User: The target is the bacterial addiction module antitoxin RelB: MAVTFTVRYHSKVVADDIPALSPTWKERVRGAVESKLTLTPENYGKPLRQSLHGYRKLRVGDYRVVFRIERETVYVLAILHRSVVYKKAEERVKGKTF

The starting nanobody is: QVQLQESGGGLVQAGGSLRLSCTASGRTFSFLTMGWFRQAPGKEREFVATVGWTGIITDYADSVKGRFTISRDNAKNTVYLQMNSLKPEDTAVYYCAATYALNVRNREDFDYWGQGTQVTVSS

A model of the two together, with the target as the first chain:
């Protein structure tokens, strides 16, 4: 089965998270998302609970990619350092702008 | 905001080759899916090719498979379309396009567009 997932980003991932990544972290996050979340995203990431129920957290070094899967689309909510990701992801879920 | 500028269009004989380039300015090129679309007179703009962020994931319209190759150079913020074995039916304005989404091929999925470069293939 060669199902390929579309990946889409929350507006703050585009506006804030990606521009804030160093060149090295851009490369690592890009590689991880492209290789892991486009083919079998359900095999990756730790399920999250409570206010982030339905989302998963993929570890990329010190960063976390918070995403959910809906049909054949992966929605990325946040790409943030582990120290702030939970708090900011919760804020974004309340706003829900994809 | 991302601005895209195409170059490399021109007149070429059937069977010939042409290489289009598209340079992106502004934000983070390396997180953009880059694509090429084309529009012949009187026709709708149609998908030609896309390339994902790392250059590994590519997609092509059936009409160009085996003849066109899309590639990218993230260090130069540039995407290329190598067009070989050109046919008169490849005549069109070619548009560079970009989006943050991955694995998309519809015109509506692309947020940023260049102004287009004319490719004319004579018999």
């Amino acid at each position: 089965m060669a199902v390929t997932f579309t990946v889409r980003y929350h507006s703050k991932v585009v506006a804030d998270d990606i521009p804030a990544l160093s060149p090295t972290w851009k490369e690592r996050v890009r590689g991880a998302v492209e290789s892991k979340l486009t083919l079998t995203p359900e095999n990756y990431g730790k399920p999250l609970r409570q206010s982030l129920h339905g989302y998963r957290k993929l570890r990329v070094g010190d960063y976390r990619v918070v995403f959910r899967i809906e049909r054949e689309t992966v929605y990325v909510l946040a790409i943030l350092h582990r120290s702030v990701v939970y708090k900011k992801a919760e804020e974004r879920v309340k706003g829900k702008t994809f | 905001q991302v601005q895209l500028q195409e170059s490399g269009g021109g007149l070429v004989q059937a069977g010939g080759s042409l290489r289009l380039s598209c340079t992106a300015s502004g934000r983070t090129f390396s997180f953009l899916t880059m694509g090429w679309f084309r529009q012949a007179p009187g026709k709708e703009r149609e998908f030609v090719a896309t390339v994902g962020w790392t250059g590994i994931i590519t997609d092509y319209a059936d009409s160009v498979k085996g003849r066109f190759t899309i590639s990218r150079d993230n260090a130069k913020n540039t995407v290329y379309l190598q067009m070989n074995s050109l046919k008169p039916e490849d005549t069109a304005v070619y548009y560079c396009a970009a989006t943050y989404a991955l694995n998309v091929r519809n015109r509506e999925d692309f947020d940023y567009w260049g102004q287009g470069t004319q490719v004319t293939v004579s018999s």

Where do they meet?

Model: All structures and outcomes here are computed, not measured. Numbering runs sequentially along each chain, without an antibody scheme.

The binder's CDR1 and CDR2 mainly face target helices: F31 lies against the target's I18, K26, V29 and R30, and W53 against Y9, R30 and V33. CDR3 follows a target strand, where the binder's L102 pairs backbones with V7 and its D109 forms a salt bridge with R8.

User: Would A101L+D111A be preferred over the starting design?

Model: No, the start is predicted to bind better. In CDR3, A101 grazes the target's V7 and R8, while D111 has no steady contact. The candidate cannot be placed reliably, so its contacts are unknown.

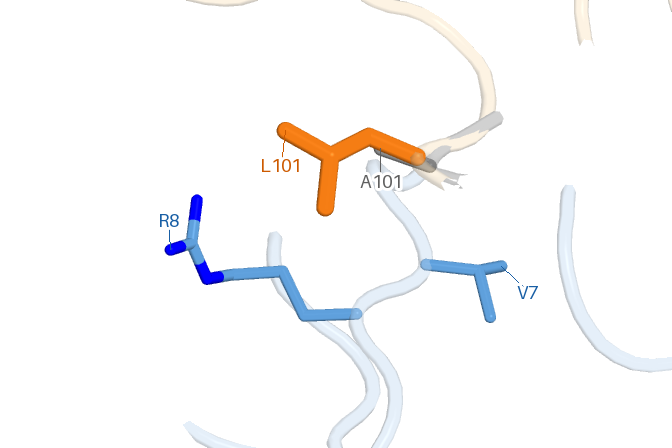
A101L near target V7 and R8, with the old side chain gray, the new orange and target residues blue. Dashes in these pictures mark polar contacts in a single prediction; the text counts only contacts that most of the models share.

User: Would A101L+N103S+V104S hurt the binder's grip?

Model: Yes, predicted binding weakens greatly, and the pose is uncertain. The binder's N103 hydrogen-bonds to the backbone of target F5, which a shorter serine might not reach.

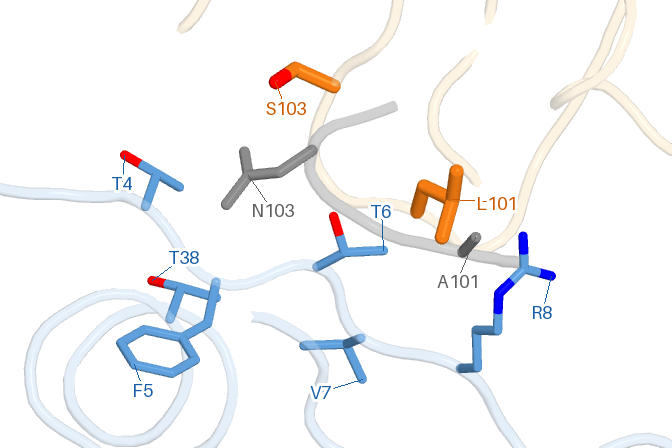
N103S and A101L beside target T4 through R8.

User: What is the net effect of T28W+F31M?

Model: A large predicted loss, with no dependable pose. Both original CDR1 residues touch the target's I18. Enlarging one and removing the other's aromatic ring may spoil that fit.

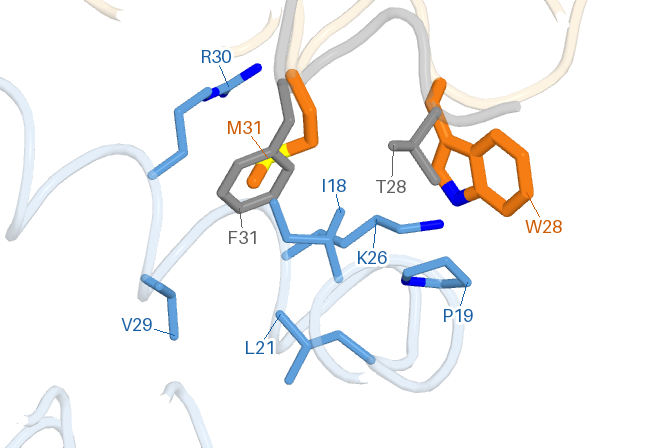
F31M and T28W near target I18, K26, V29 and R30.

User: Is A101D+D109E better, worse or a tie?

Model: Far worse in the prediction, and its placement is unresolved. Glutamate keeps the charge that pairs with target R8, but changes the reach, while aspartate adds charge near the target's nonpolar V7. Either could matter.

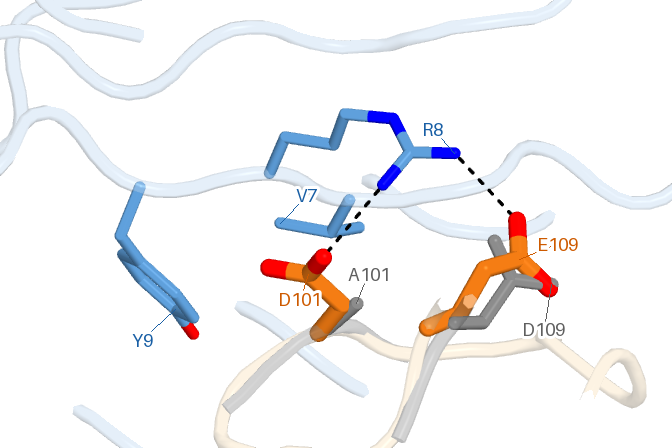
A101D and D109E beside target V7, R8 and Y9.

User: Does S30N+G52D give better affinity?

Model: No, much poorer predicted affinity, without a trustworthy pose. The binder's S30 hydrogen-bonds to target R30, and its G52 brushes target E34, which could repel an aspartate.

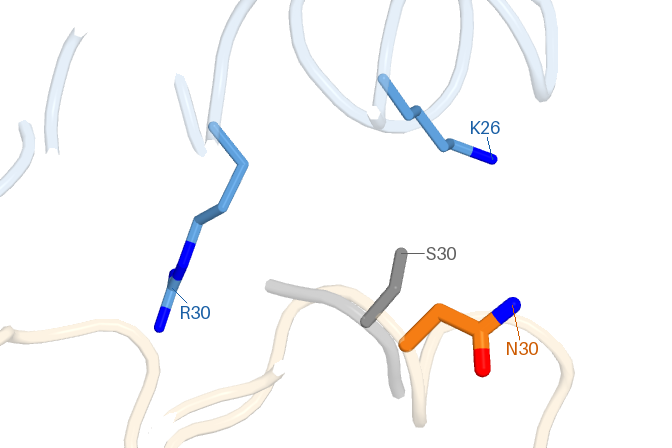
S30N near target K26 and R30.

User: Would F31L+W53L+Y100W be preferred over the running best?

Model: No, predicted binding is about equal, so the start stays. The binder's L31 loses target I18 and V29, and its L53 loses Y9 and V33. In CDR3, the larger W100 keeps target V14 and adds I18, perhaps compensating.

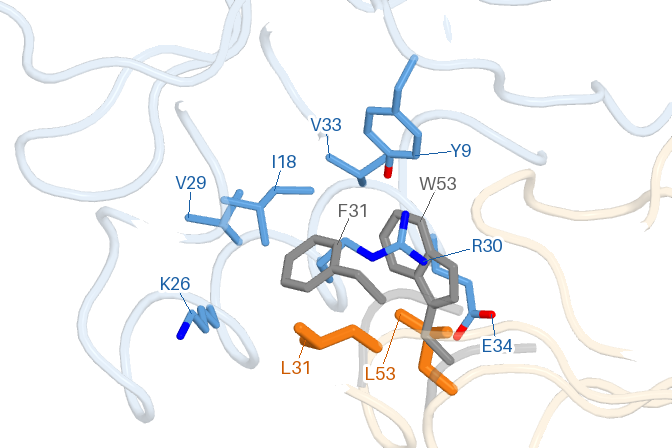
F31L and W53L among target Y9, I18, V29, R30 and V33.

User: Would G52N+L102G hurt the grip?

Model: Yes, severely in the prediction, and no clear pose emerges. Glycine removes the leucine side chain that rests on target V7 and E34, and its flexibility could loosen the backbone pairing.

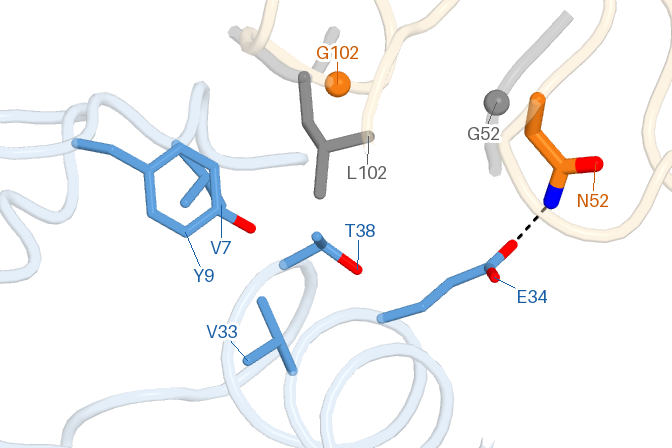
L102G and G52N near target V7 and E34.

User: What is the net effect of S30Y+T54Y?

Model: Essentially none is predicted. The binder's Y30 trades target R30 for P23 and K26. In CDR2, Y54 gives up threonine's hydrogen bonds to target E34 and bonds to the backbone of E27. The exchanges seem to cancel, and the start stays.

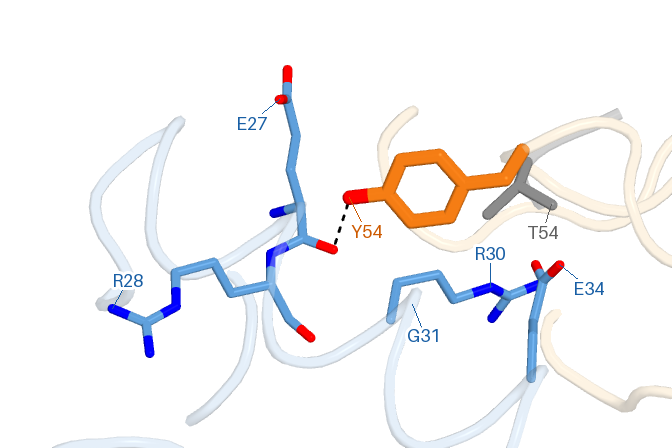
T54Y beside target E27, R30, G31 and E34.

User: Better, worse or tie for T54P+Y100F+N103D?

Model: Worse, as modelled, with the pose in doubt. Proline cannot donate threonine's hydrogen bonds to target E34, and aspartate lacks the amide with which N103 can bond to the target backbone.

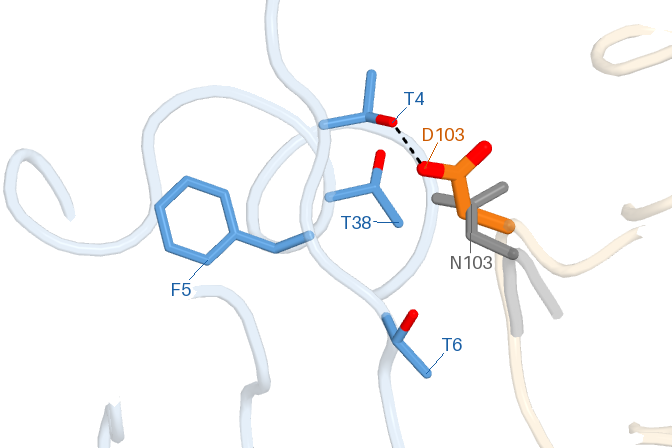
N103D near target T4, F5 and T6.

User: Does W53R+Y100F+N103Q improve affinity?

Model: No, predicted affinity is far poorer, and the model cannot settle on a placement. Arginine would bring positive charge near the target's R30, though the other swaps may contribute.

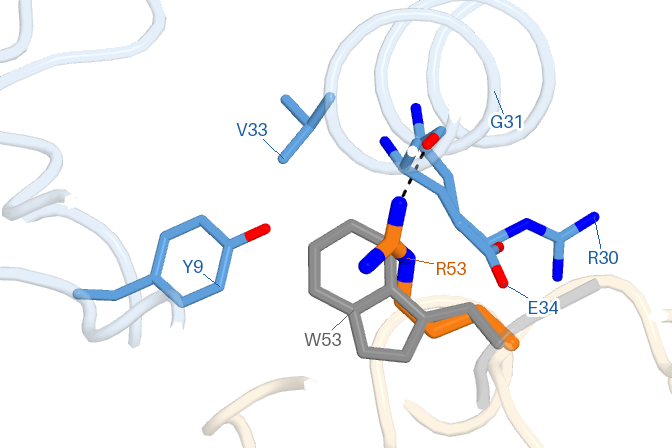
W53R near target Y9, R30, V33 and E34.

User: Would W53V+V104S be preferred over the running best?

Model: Yes, it is predicted to bind far better and becomes the running best. V53 keeps target R30, releases Y9 and V33, and rests on E34. The binder's L102 now reaches target V33 and T38, and its F31 reaches L21. Removing the bulky ring may let the loops settle closer. S104 only skims target T6, but neither swap is tested alone.

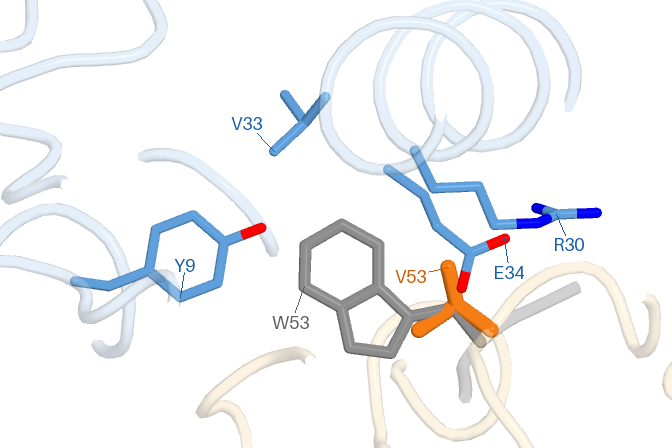
W53V among target Y9, R30, V33 and E34.

User: Would adding T54S+A101L hurt the grip?

Model: Yes, a steep drop is predicted. S54 loses threonine's hydrogen bond to target E34. L101 presses on target T6 and R8, yet the binder's S30 lets go of R30, and its F31 of L21. The extra bulk may shift the binder.

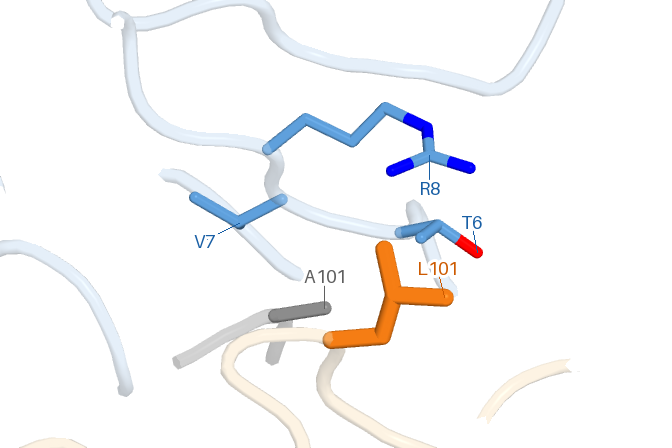
A101L against target T6, V7 and R8.

User: What is the net effect of A101L+D111A on this running best?

Model: A large predicted loss. L101 again meets target T6 and R8, while A111 stays off the interface. The binder's N103 loses its backbone bond to T6, and its D109 the salt bridge to R8, suggesting that leucine crowds the strand.

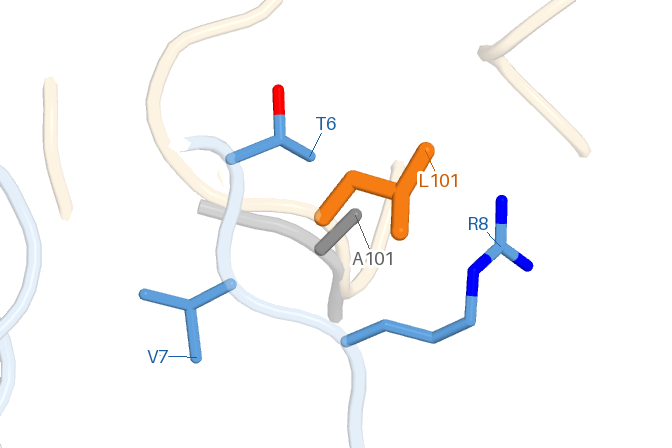
A101L beside target T6, V7 and R8.

User: How would you tag T54S+T99S+D111A?

Model: Far worse, by prediction. S54 still hydrogen-bonds to target E34, and binder positions 99 and 111 have no steady contact before or after. The binder's S30 loses its bond to target R30, and its L102 leaves V33, but the contacts do not reveal which swap is responsible.

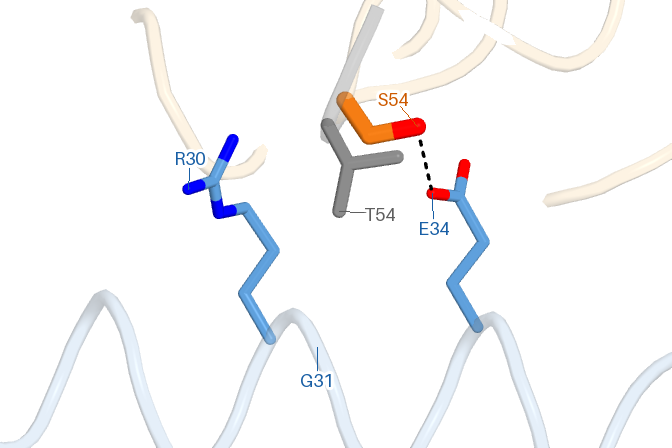
T54S near target R30, G31 and E34.

User: Does V53D+I57L give better affinity?

Model: No, poorer predicted affinity. D53 gains a salt bridge to target R30 but sits near the like-charged E34, which may offset it. Also in CDR2, L57 contacts target T38 instead of E34.

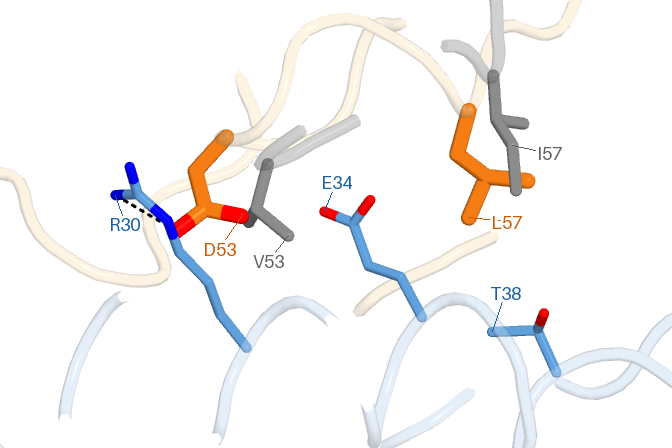
V53D and I57L near target R30, E34 and T38.

User: Would F31V+Y100M be preferred?

Model: No, the running best is predicted to bind far better. V31 loses target I18, L21 and V29, and M100 no longer lies against Y9, V14 and I18. Removing both rings probably leaves this hydrophobic patch poorly covered.

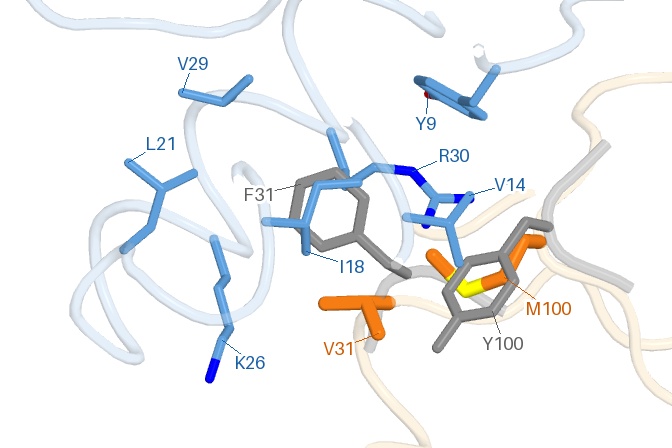
F31V and Y100M facing target Y9, V14, I18, L21 and V29.

User: Would T54S+N106L+D109P hurt the grip?

Model: No, predicted binding improves, making this the running best. S54 only brushes target R30 and E34, P109 gives up the R8 salt bridge, and L106 has no steady contact. Meanwhile the binder's R27 gains backbone-mediated hydrogen bonds with target P19 and K26, and its E108 pairs with R8. Proline might stiffen CDR3 usefully, but the contacts do not clearly explain the gain.

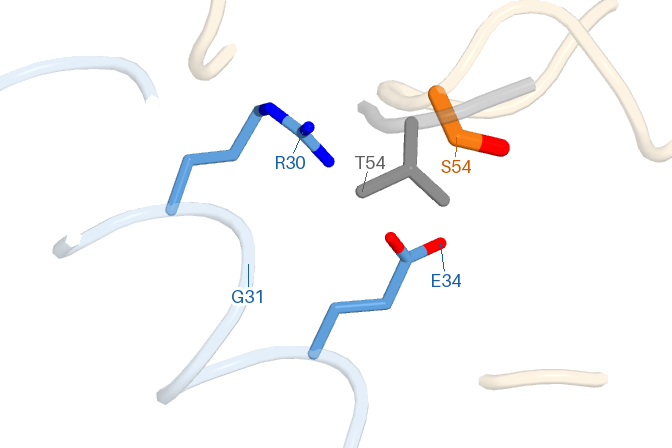
T54S beside target R30, G31 and E34.

User: What is the net effect of A101V+L102F?

Model: A large predicted loss. F102 keeps the backbone pairing with target V7 but no longer packs against it. V101 leans on target R8, and the binder's E108 loses its salt bridge there. Added bulk along this strand is a plausible cause.

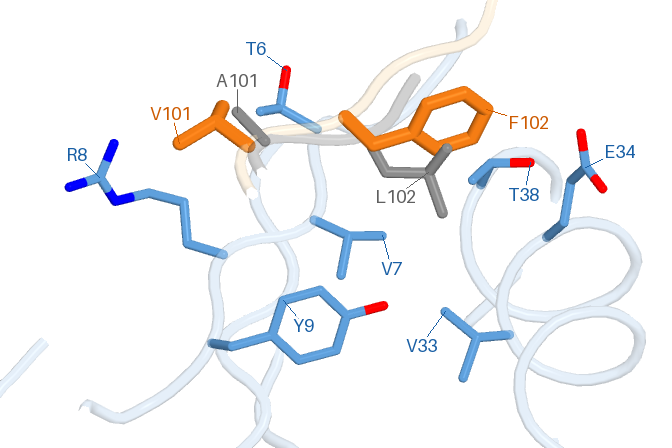
L102F and A101V near target V7, R8, E34 and T38.

User: Which design is best overall?

Model: The one carrying W53V+T54S+V104S+N106L+D109P. It has a confidently modelled interface and is predicted to bind far better than the start: QVQLQESGGGLVQAGGSLRLSCTASGRTFSFLTMGWFRQAPGKEREFVATVGVSGIITDYADSVKGRFTISRDNAKNTVYLQMNSLKPEDTAVYYCAATYALNSRLREPFDYWGQGTQVTVSS

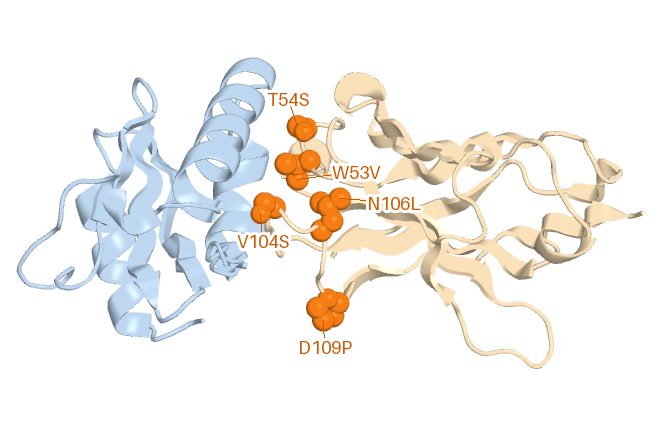
The final complex, with the target pale blue, the binder pale orange and changed side chains as orange spheres.

User: What does this target want from a binder?

Model: The predictions favor aromatic cover for the target's hydrophobic patch, with binder F31 over I18 and V29, and Y100 over Y9 and V14. They favor compact, uncharged V53 against target R30 and E34. In CDR1, the binder's R27 and T28 add contacts around target P19.

Along the target strand, they favor small A101, L102 paired with V7, polar N103 and R105 bonding to T6 and T4, and an acidic partner for R8, here E108.

They disfavor enlarging binder position 101, replacing L102 with glycine or phenylalanine, putting charge at 53, and removing the rings at both 31 and 100. Because every candidate combines swaps, these preferences for individual positions remain inferences.